Student: What is the target, and where does the binder sit?

Tutor: It is an alphaproteobacterial protein containing an N-terminal MaoC-like dehydratase domain, and the sequence may cover just one domain. The binder, a nanobody, sits against strands and neighboring loops that mix hydrophobic and charged side chains. All structures and binding outcomes here are computed predictions, not measurements.

Student: The target sequence is: MTTTRPYPTLAVGRFDLSGTRDDHVRRMSGAPARTDARAHPIFAFVGALGGLPLPIKDLSTSLGLDFDAGPVLARCRIAVARPLLVDRVYTVTPQIDRIERKPSRRYGHADHLHLEIALDDDTPFTTIALHIIFPAEEAAT

The starting nanobody, numbered sequentially rather than by an antibody scheme, is: QLQLVESGGGLVQAGGSMRLSCAASRNSRINNIGWHRQAPGKQRELVAKILFDNPAYADSVKGRFTISRDNTKNTVYLQMNSLKVEDTAVYYCAAYLRFSPYEYWGQGTQVTVSS

Predicted structure:
């Protein structure tokens, strides 16, 4: 694999982590009420996807990936340097790690997207890595 | 484990330019790397960073400072133009590795801007 990054620089988004959103998530999930400024841990995932400037479908399509073919999330890895805090606006920065076309017993071929997303407010940040598998048809040129 | 070594600081006249370097000791995947500064009696503040491939700057330095990275040398640069006396500080390189909770800091380099 070449070491050059052939992929486009993706647009940066924002996620407003309000205390109201956190209260709602805690009520819906049955989590205890907040006792400090720390947001519910789910916001690492919710903020990463919800803060992208494009919905994941549109982002995938822009990369030539077939979202309508029913992609699957194979793995989600979350690294939290510091807890996310309520009443903060986080910058959401996506980066394509790699896209690989591989043989697949289920689909014949599949496109493997490895996408990293960082939530950041100038201090240590949260990073989410997504491995999404897209069915791919043989007709690729 | 990761060591960061700053160089390039010193004395410069107001209006002048200076380039700082931060060399990383390992070929590690660094997701976030940048520069902070601390003036005497003040809190440390972010100056510039590169997160993945996206640079960001403090408002006080926008248009005057440029951050860049040479991945072949594991080195990040801070080009400082149109320096002001207010830019006088110890400048620190800081980095965060992919999927590591640890924050790595250099020992700092003094930048002094004389009028």

In CDR2, binder Phe52 lies against target Thr93, Gln95, Glu116 and Ala118. Does F52S tighten or loosen the modelled complex?

Tutor: It loosens it greatly, leaving no reliable pose. Serine is probably too small to cover the surface beneath the ring.

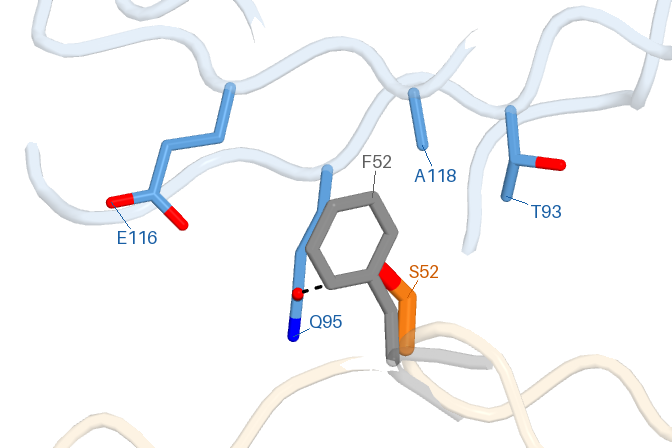
F52S, with the old side chain gray, the new one orange, and target Thr93, Gln95, Glu116 and Ala118 blue. Each close-up shows one of several predicted models, with close polar atoms joined by dashes; the text goes by what most predictions agree on, which may be fewer bonds.

Student: In CDR3, binder Phe99 touches target Arg77, Ala79 and Ala129. What happens with F99H?

Tutor: Predicted binding increases, making this mutant the best design so far. His99 touches only target Arg77. Binder Pro101 gains contact with target Val80, while binder Asp53 loses its hydrogen bond to target Gln95. The loop may settle differently, but the contacts offer no clear explanation.

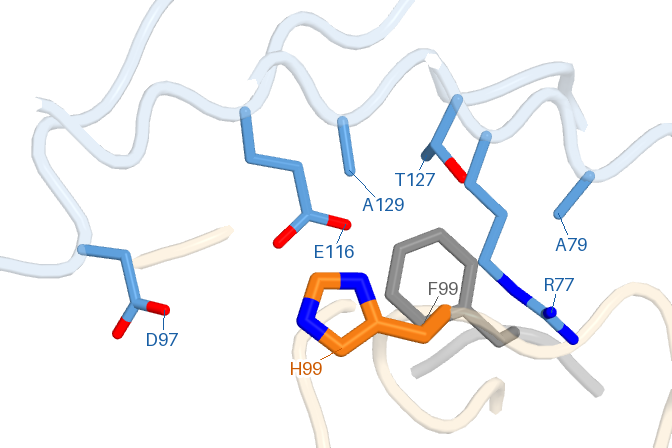
F99H beside target Arg77, Ala79 and Ala129.

Student: With His99 kept, binder Tyr96 in CDR3 meets target Ala81, Pro124 and Phe125. What is the expected outcome of Y96R?

Tutor: Probably much weaker binding. The nanobody cannot be placed with confidence. This largely nonpolar patch likely suits an aromatic ring better than a flexible, charged side chain.

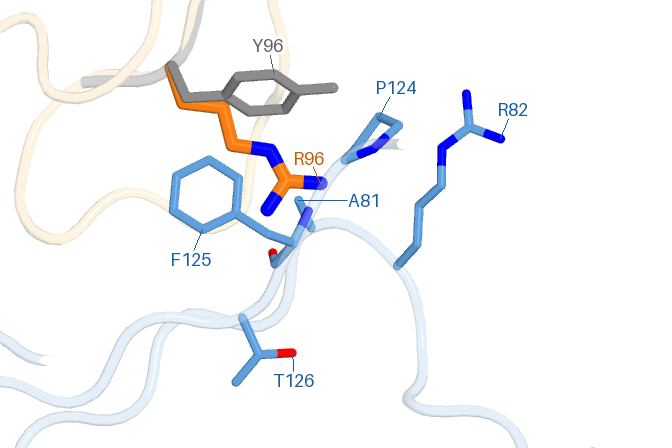
Y96R laid onto the earlier pose, near target Ala81, Pro124 and Phe125.

Student: Binder Arg29 in CDR1 initially pairs with target Asp97, but has no steady partner in the best design so far. Is binding better with R29S?

Tutor: No, it is predicted to be about the same, so Arg29 stays. Serine also finds no lasting contact, suggesting that this position contributes little here.

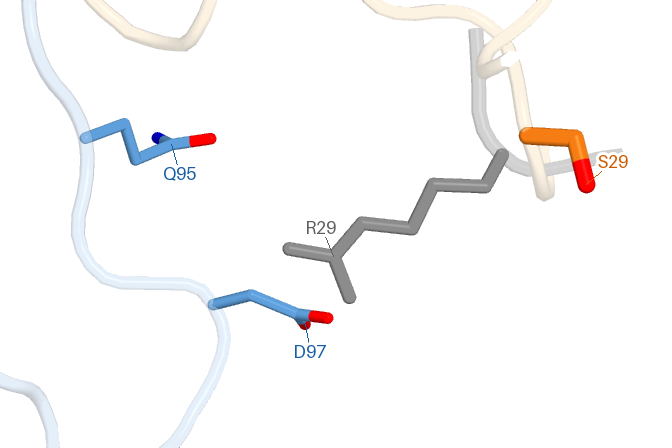
R29S with target Gln95 and Asp97.

Student: Binder Asn54 in CDR2 only grazes target Thr93. Does N54S tighten or loosen the complex?

Tutor: It loosens the modelled complex sharply, and no dependable pose emerges. Such a faint contact does not explain so large a loss.

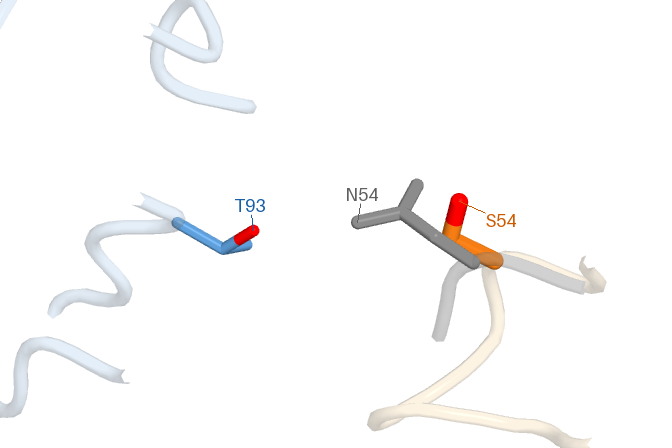
N54S laid onto the earlier pose, beside target Thr93.

Student: Binder Asn32 in CDR1 rests on target Phe125. What happens to binding with N32Y?

Tutor: It increases in the prediction, so Tyr32 joins His99 in the best design so far. Tyrosine still rests on target Phe125, and binder Asp53 regains its hydrogen bond to target Gln95. A ring plausibly gives the target's phenylalanine a broader partner than a small amide does.

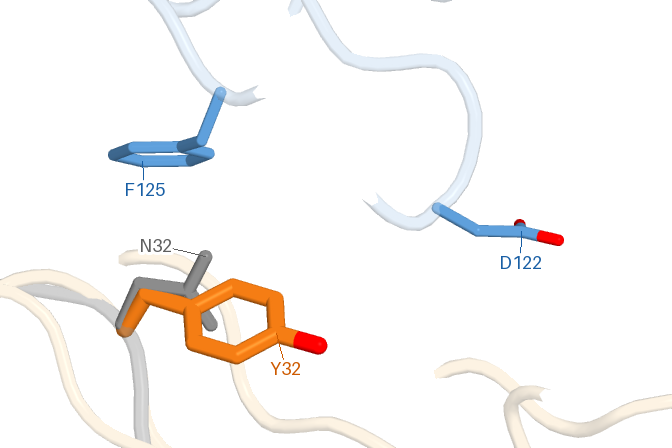
N32Y with target Asp122 and Phe125.

Student: Binder Phe52 now covers target Thr93, Pro94, Gln95, Glu116 and Ala118. What should I expect from F52K?

Tutor: Greatly diminished predicted binding, with no convincing placement. Lysine could in principle pair with target Glu116, but that apparently cannot replace a flat hydrophobic face.

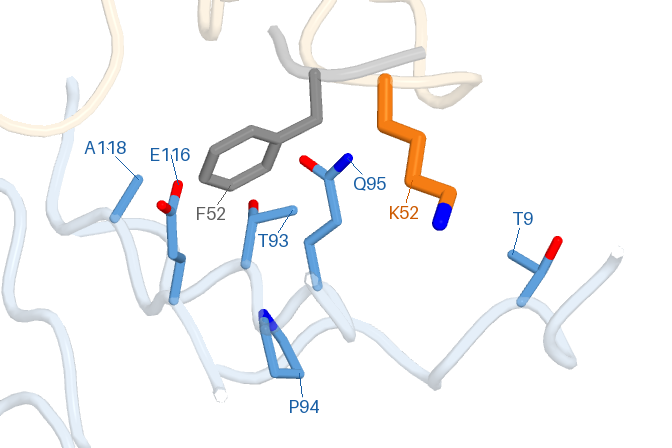
F52K among target Thr93, Pro94, Gln95, Glu116 and Ala118.

Student: Does the nanobody bind better with F52T, at that same patch?

Tutor: No, it is predicted to bind far worse, and its position is uncertain. Threonine has a methyl group, but probably lacks the reach to span these strands.

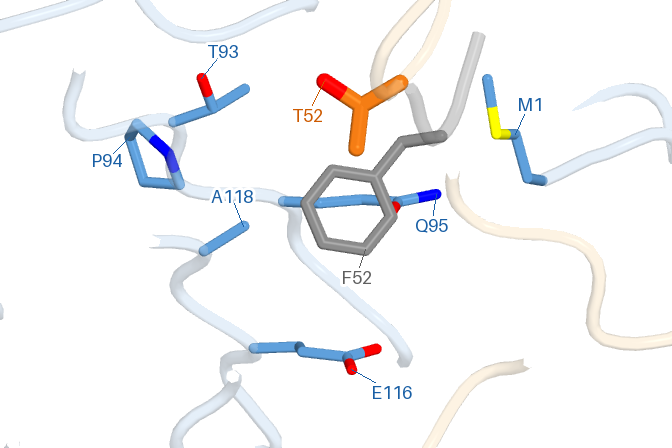
F52T with target Thr93, Gln95, Glu116 and Ala118.

Student: Next door, binder Leu51 nestles against target Thr93, Ala118 and Phe125. Does L51D tighten or loosen the complex?

Tutor: The computed complex is far looser, without a trustworthy pose. Aspartate likely gives up hydrophobic packing while bringing a negative charge near target Asp120.

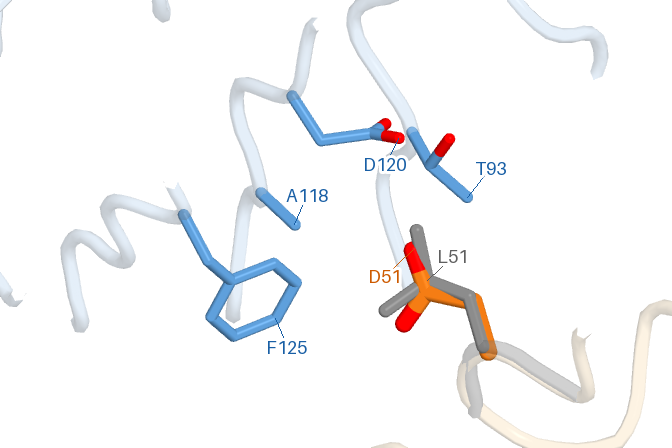
L51D laid onto the earlier pose, with target Thr93, Ala118, Asp120 and Phe125.

Student: Consider F52L/Y96L/R98M/P101G. Binder Phe52 covers its strand patch, and Tyr96 touches target Ala81, Thr123 and Phe125. In CDR3, binder Arg98 forms salt bridges with target Asp97 and Glu116, near the target's own Arg98, while binder Pro101 meets target Ala79 and Val80. What happens?

Tutor: Predicted binding falls steeply, and no pose is reliable. Losing the rings, the salt bridges or proline's rigidity could each matter, but this mutant cannot separate them.

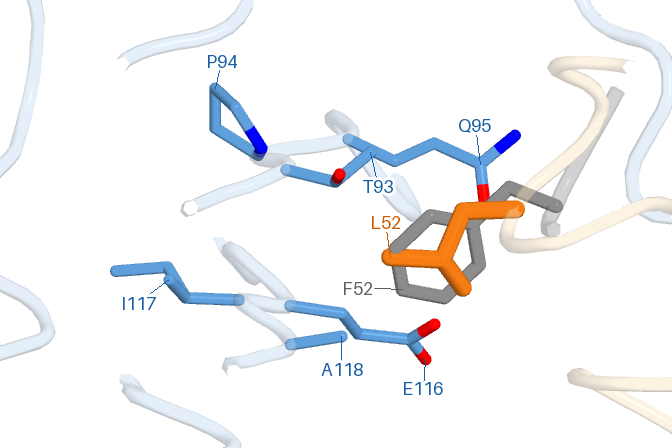
The F52L edit near target Thr93, Gln95, Glu116 and Ala118.

Student: What is the expected outcome of F52N alone, replacing the ring over target Thr93 and Ala118?

Tutor: Probably much poorer binding, again with no settled placement. Like serine, threonine and lysine, asparagine seems unable to supply the broad nonpolar surface this spot favors.

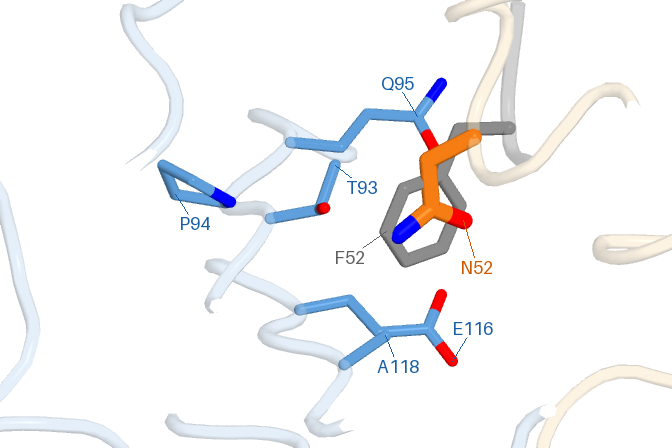
F52N beside target Thr93, Pro94, Gln95, Glu116 and Ala118.

Student: Binder Glu103 in CDR3 forms a salt bridge with target Arg82. Is binding better with E103W?

Tutor: No, it is predicted to be worse. Trp103 leans on target Pro124 and Phe125, and binder Phe52 adds contact with target Ile117. The new packing apparently fails to repay the lost charge pair.

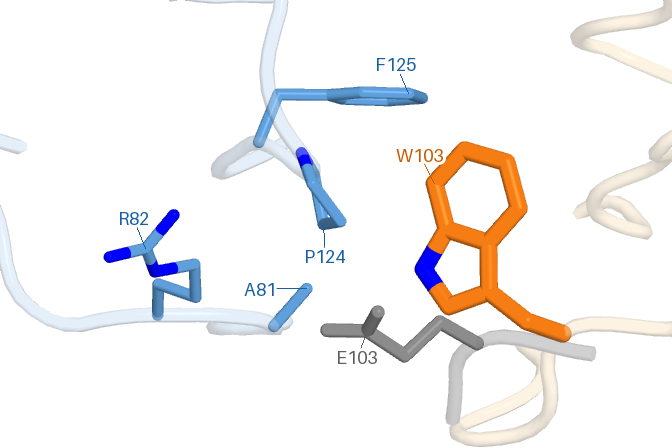
E103W with target Arg82, Pro124 and Phe125.

Student: Binder Leu51 and Phe52 share target Thr93 and Ala118, binder Asp53 hydrogen-bonds to target Gln95, and binder Pro101 touches target Ala79 and Val80. Does L51V/F52E/D53Y/P101N tighten or loosen the complex?

Tutor: It loosens the modelled complex greatly, leaving the pose unresolved. Given the single edits at that position, losing Phe52 is a reasonable suspect, though the others may contribute.

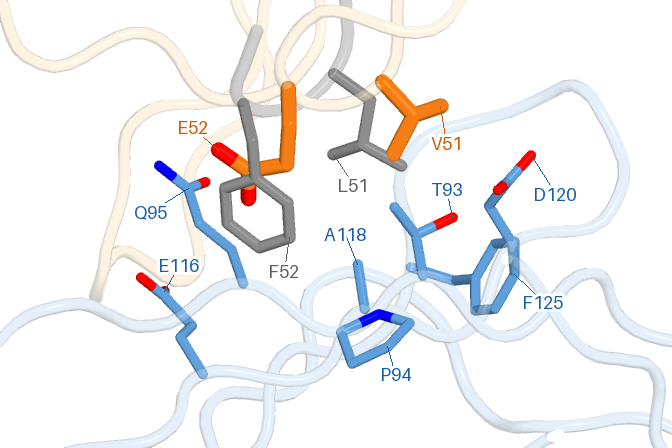
F52E and L51V near target Thr93, Glu116, Ala118 and Phe125.

Student: Back to binder Glu103 and its partner, target Arg82. What happens with E103D?

Tutor: Predicted binding decreases, although Asp103 keeps the salt bridge. Binder His99 loses a hydrogen bond to target Arg77, while binder Arg29 pairs with target Asp97. The shorter side chain may shift CDR3, so reach seems to matter alongside charge.

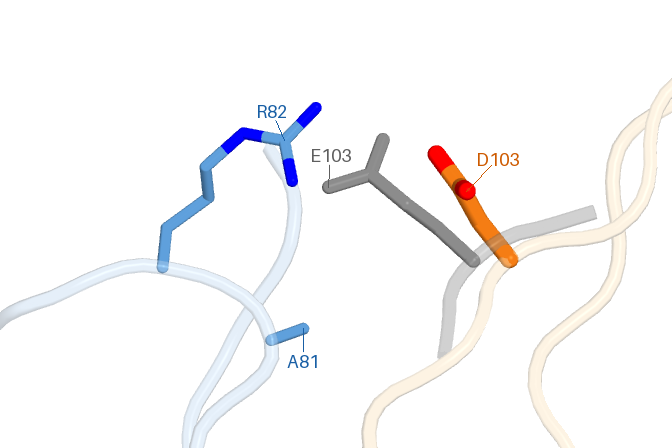
E103D beside target Ala81 and Arg82.

Student: Binder Tyr32, Leu51 and Tyr96 all touch target Phe125, and binder His99 hydrogen-bonds to target Arg77. What is expected of Y32G/L51T/Y96V/H99F?

Tutor: Probably far weaker binding. Gly32 scarcely reaches target Phe125. Thr51 keeps target Thr93 and hydrogen-bonds to Asp120, but loses Ala118 and Phe125. Val96 meets target Pro124 and Phe125, and Phe99 meets target Arg77 and Ala129. Thinner packing around Phe125 may explain the loss, though no edit is isolated.

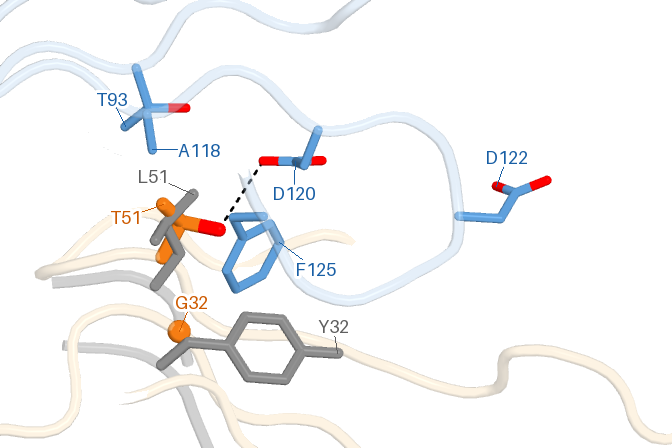
L51T and Y32G with target Thr93, Asp120 and Phe125.

Student: Binder Arg29 lacks a steady partner, and Asn54 brushes target Thr9 and Thr93. Binder Leu51 touches target Thr93, Ala118 and Phe125, and binder His99 meets target Arg77. Is binding better with R29H/L51V/N54L/H99F?

Tutor: Yes, it is predicted to be better, and these edits are kept. His29 has no stable contact, Val51 touches target Thr93 and Phe125, Leu54 skims target Thr9, Val12 and Thr93, and Phe99 lies against target Arg77 and Ala129.

Elsewhere, binder Lys49 gains a salt bridge to target Asp122, binder Phe52 reaches target Ile117, and binder Asn31 trades its hydrogen bond to target Glu116 for contact with Phe125. The interface may fit better as a whole, but no single edit can take the credit.

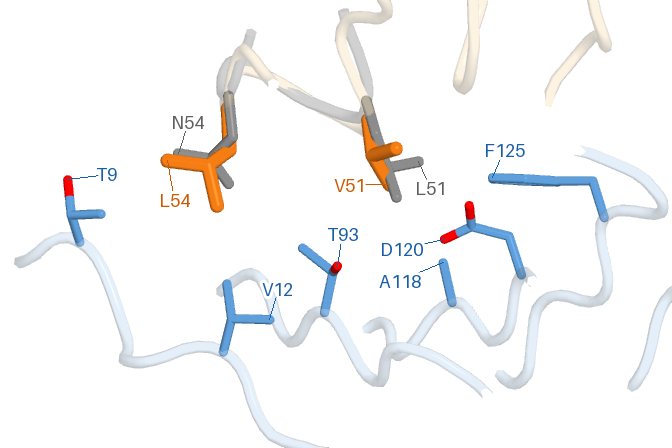
L51V and N54L near target Thr9, Val12, Thr93 and Phe125.

Student: Which design is best overall?

Tutor: That mutant, which carries R29H/N32Y/L51V/N54L relative to the start, with Phe99 restored. Its predicted binding is far better than the starting design's, though confidence in its interface is moderate. Its sequence is: QLQLVESGGGLVQAGGSMRLSCAASRNSHINYIGWHRQAPGKQRELVAKIVFDLPAYADSVKGRFTISRDNTKNTVYLQMNSLKVEDTAVYYCAAYLRFSPYEYWGQGTQVTVSS

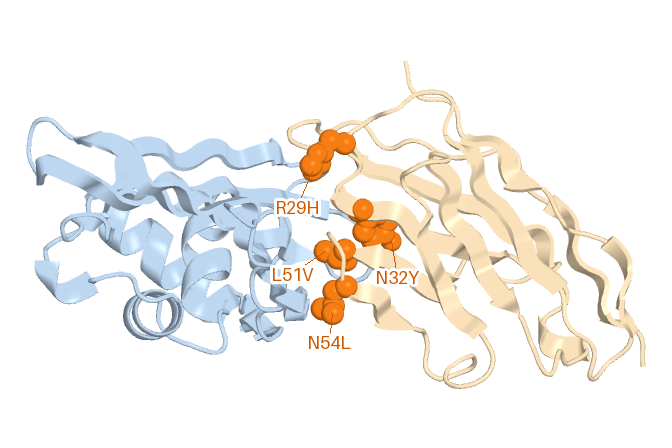
The final complex, with the target pale blue, the binder pale orange and side chains that differ from the start as orange spheres.

Student: So what does this target want from a binder?

Tutor: The predictions favor a hydrophobic center. Binder Phe52 spans the strands around target Thr93 and Ala118, while binder Tyr32, Tyr96 and a nonpolar residue at 51, leucine or valine, gather around target Phe125.

Polar partners surround that center. Binder Lys49 pairs with target Asp120 and Asp122, binder Arg98 with target Asp97 and Glu116, binder Asp53 with target Gln95, and binder Glu103 with target Arg82. Only Glu103 among these is edited alone, and glutamate beats both aspartate and tryptophan.

Binder position 29 looks tolerant, and 99 accepts histidine or phenylalanine depending on context. The predictions disfavor small polar or charged residues at 52, aspartate at 51, arginine at 96, serine at 54, and shrinking several of the side chains around target Phe125 together.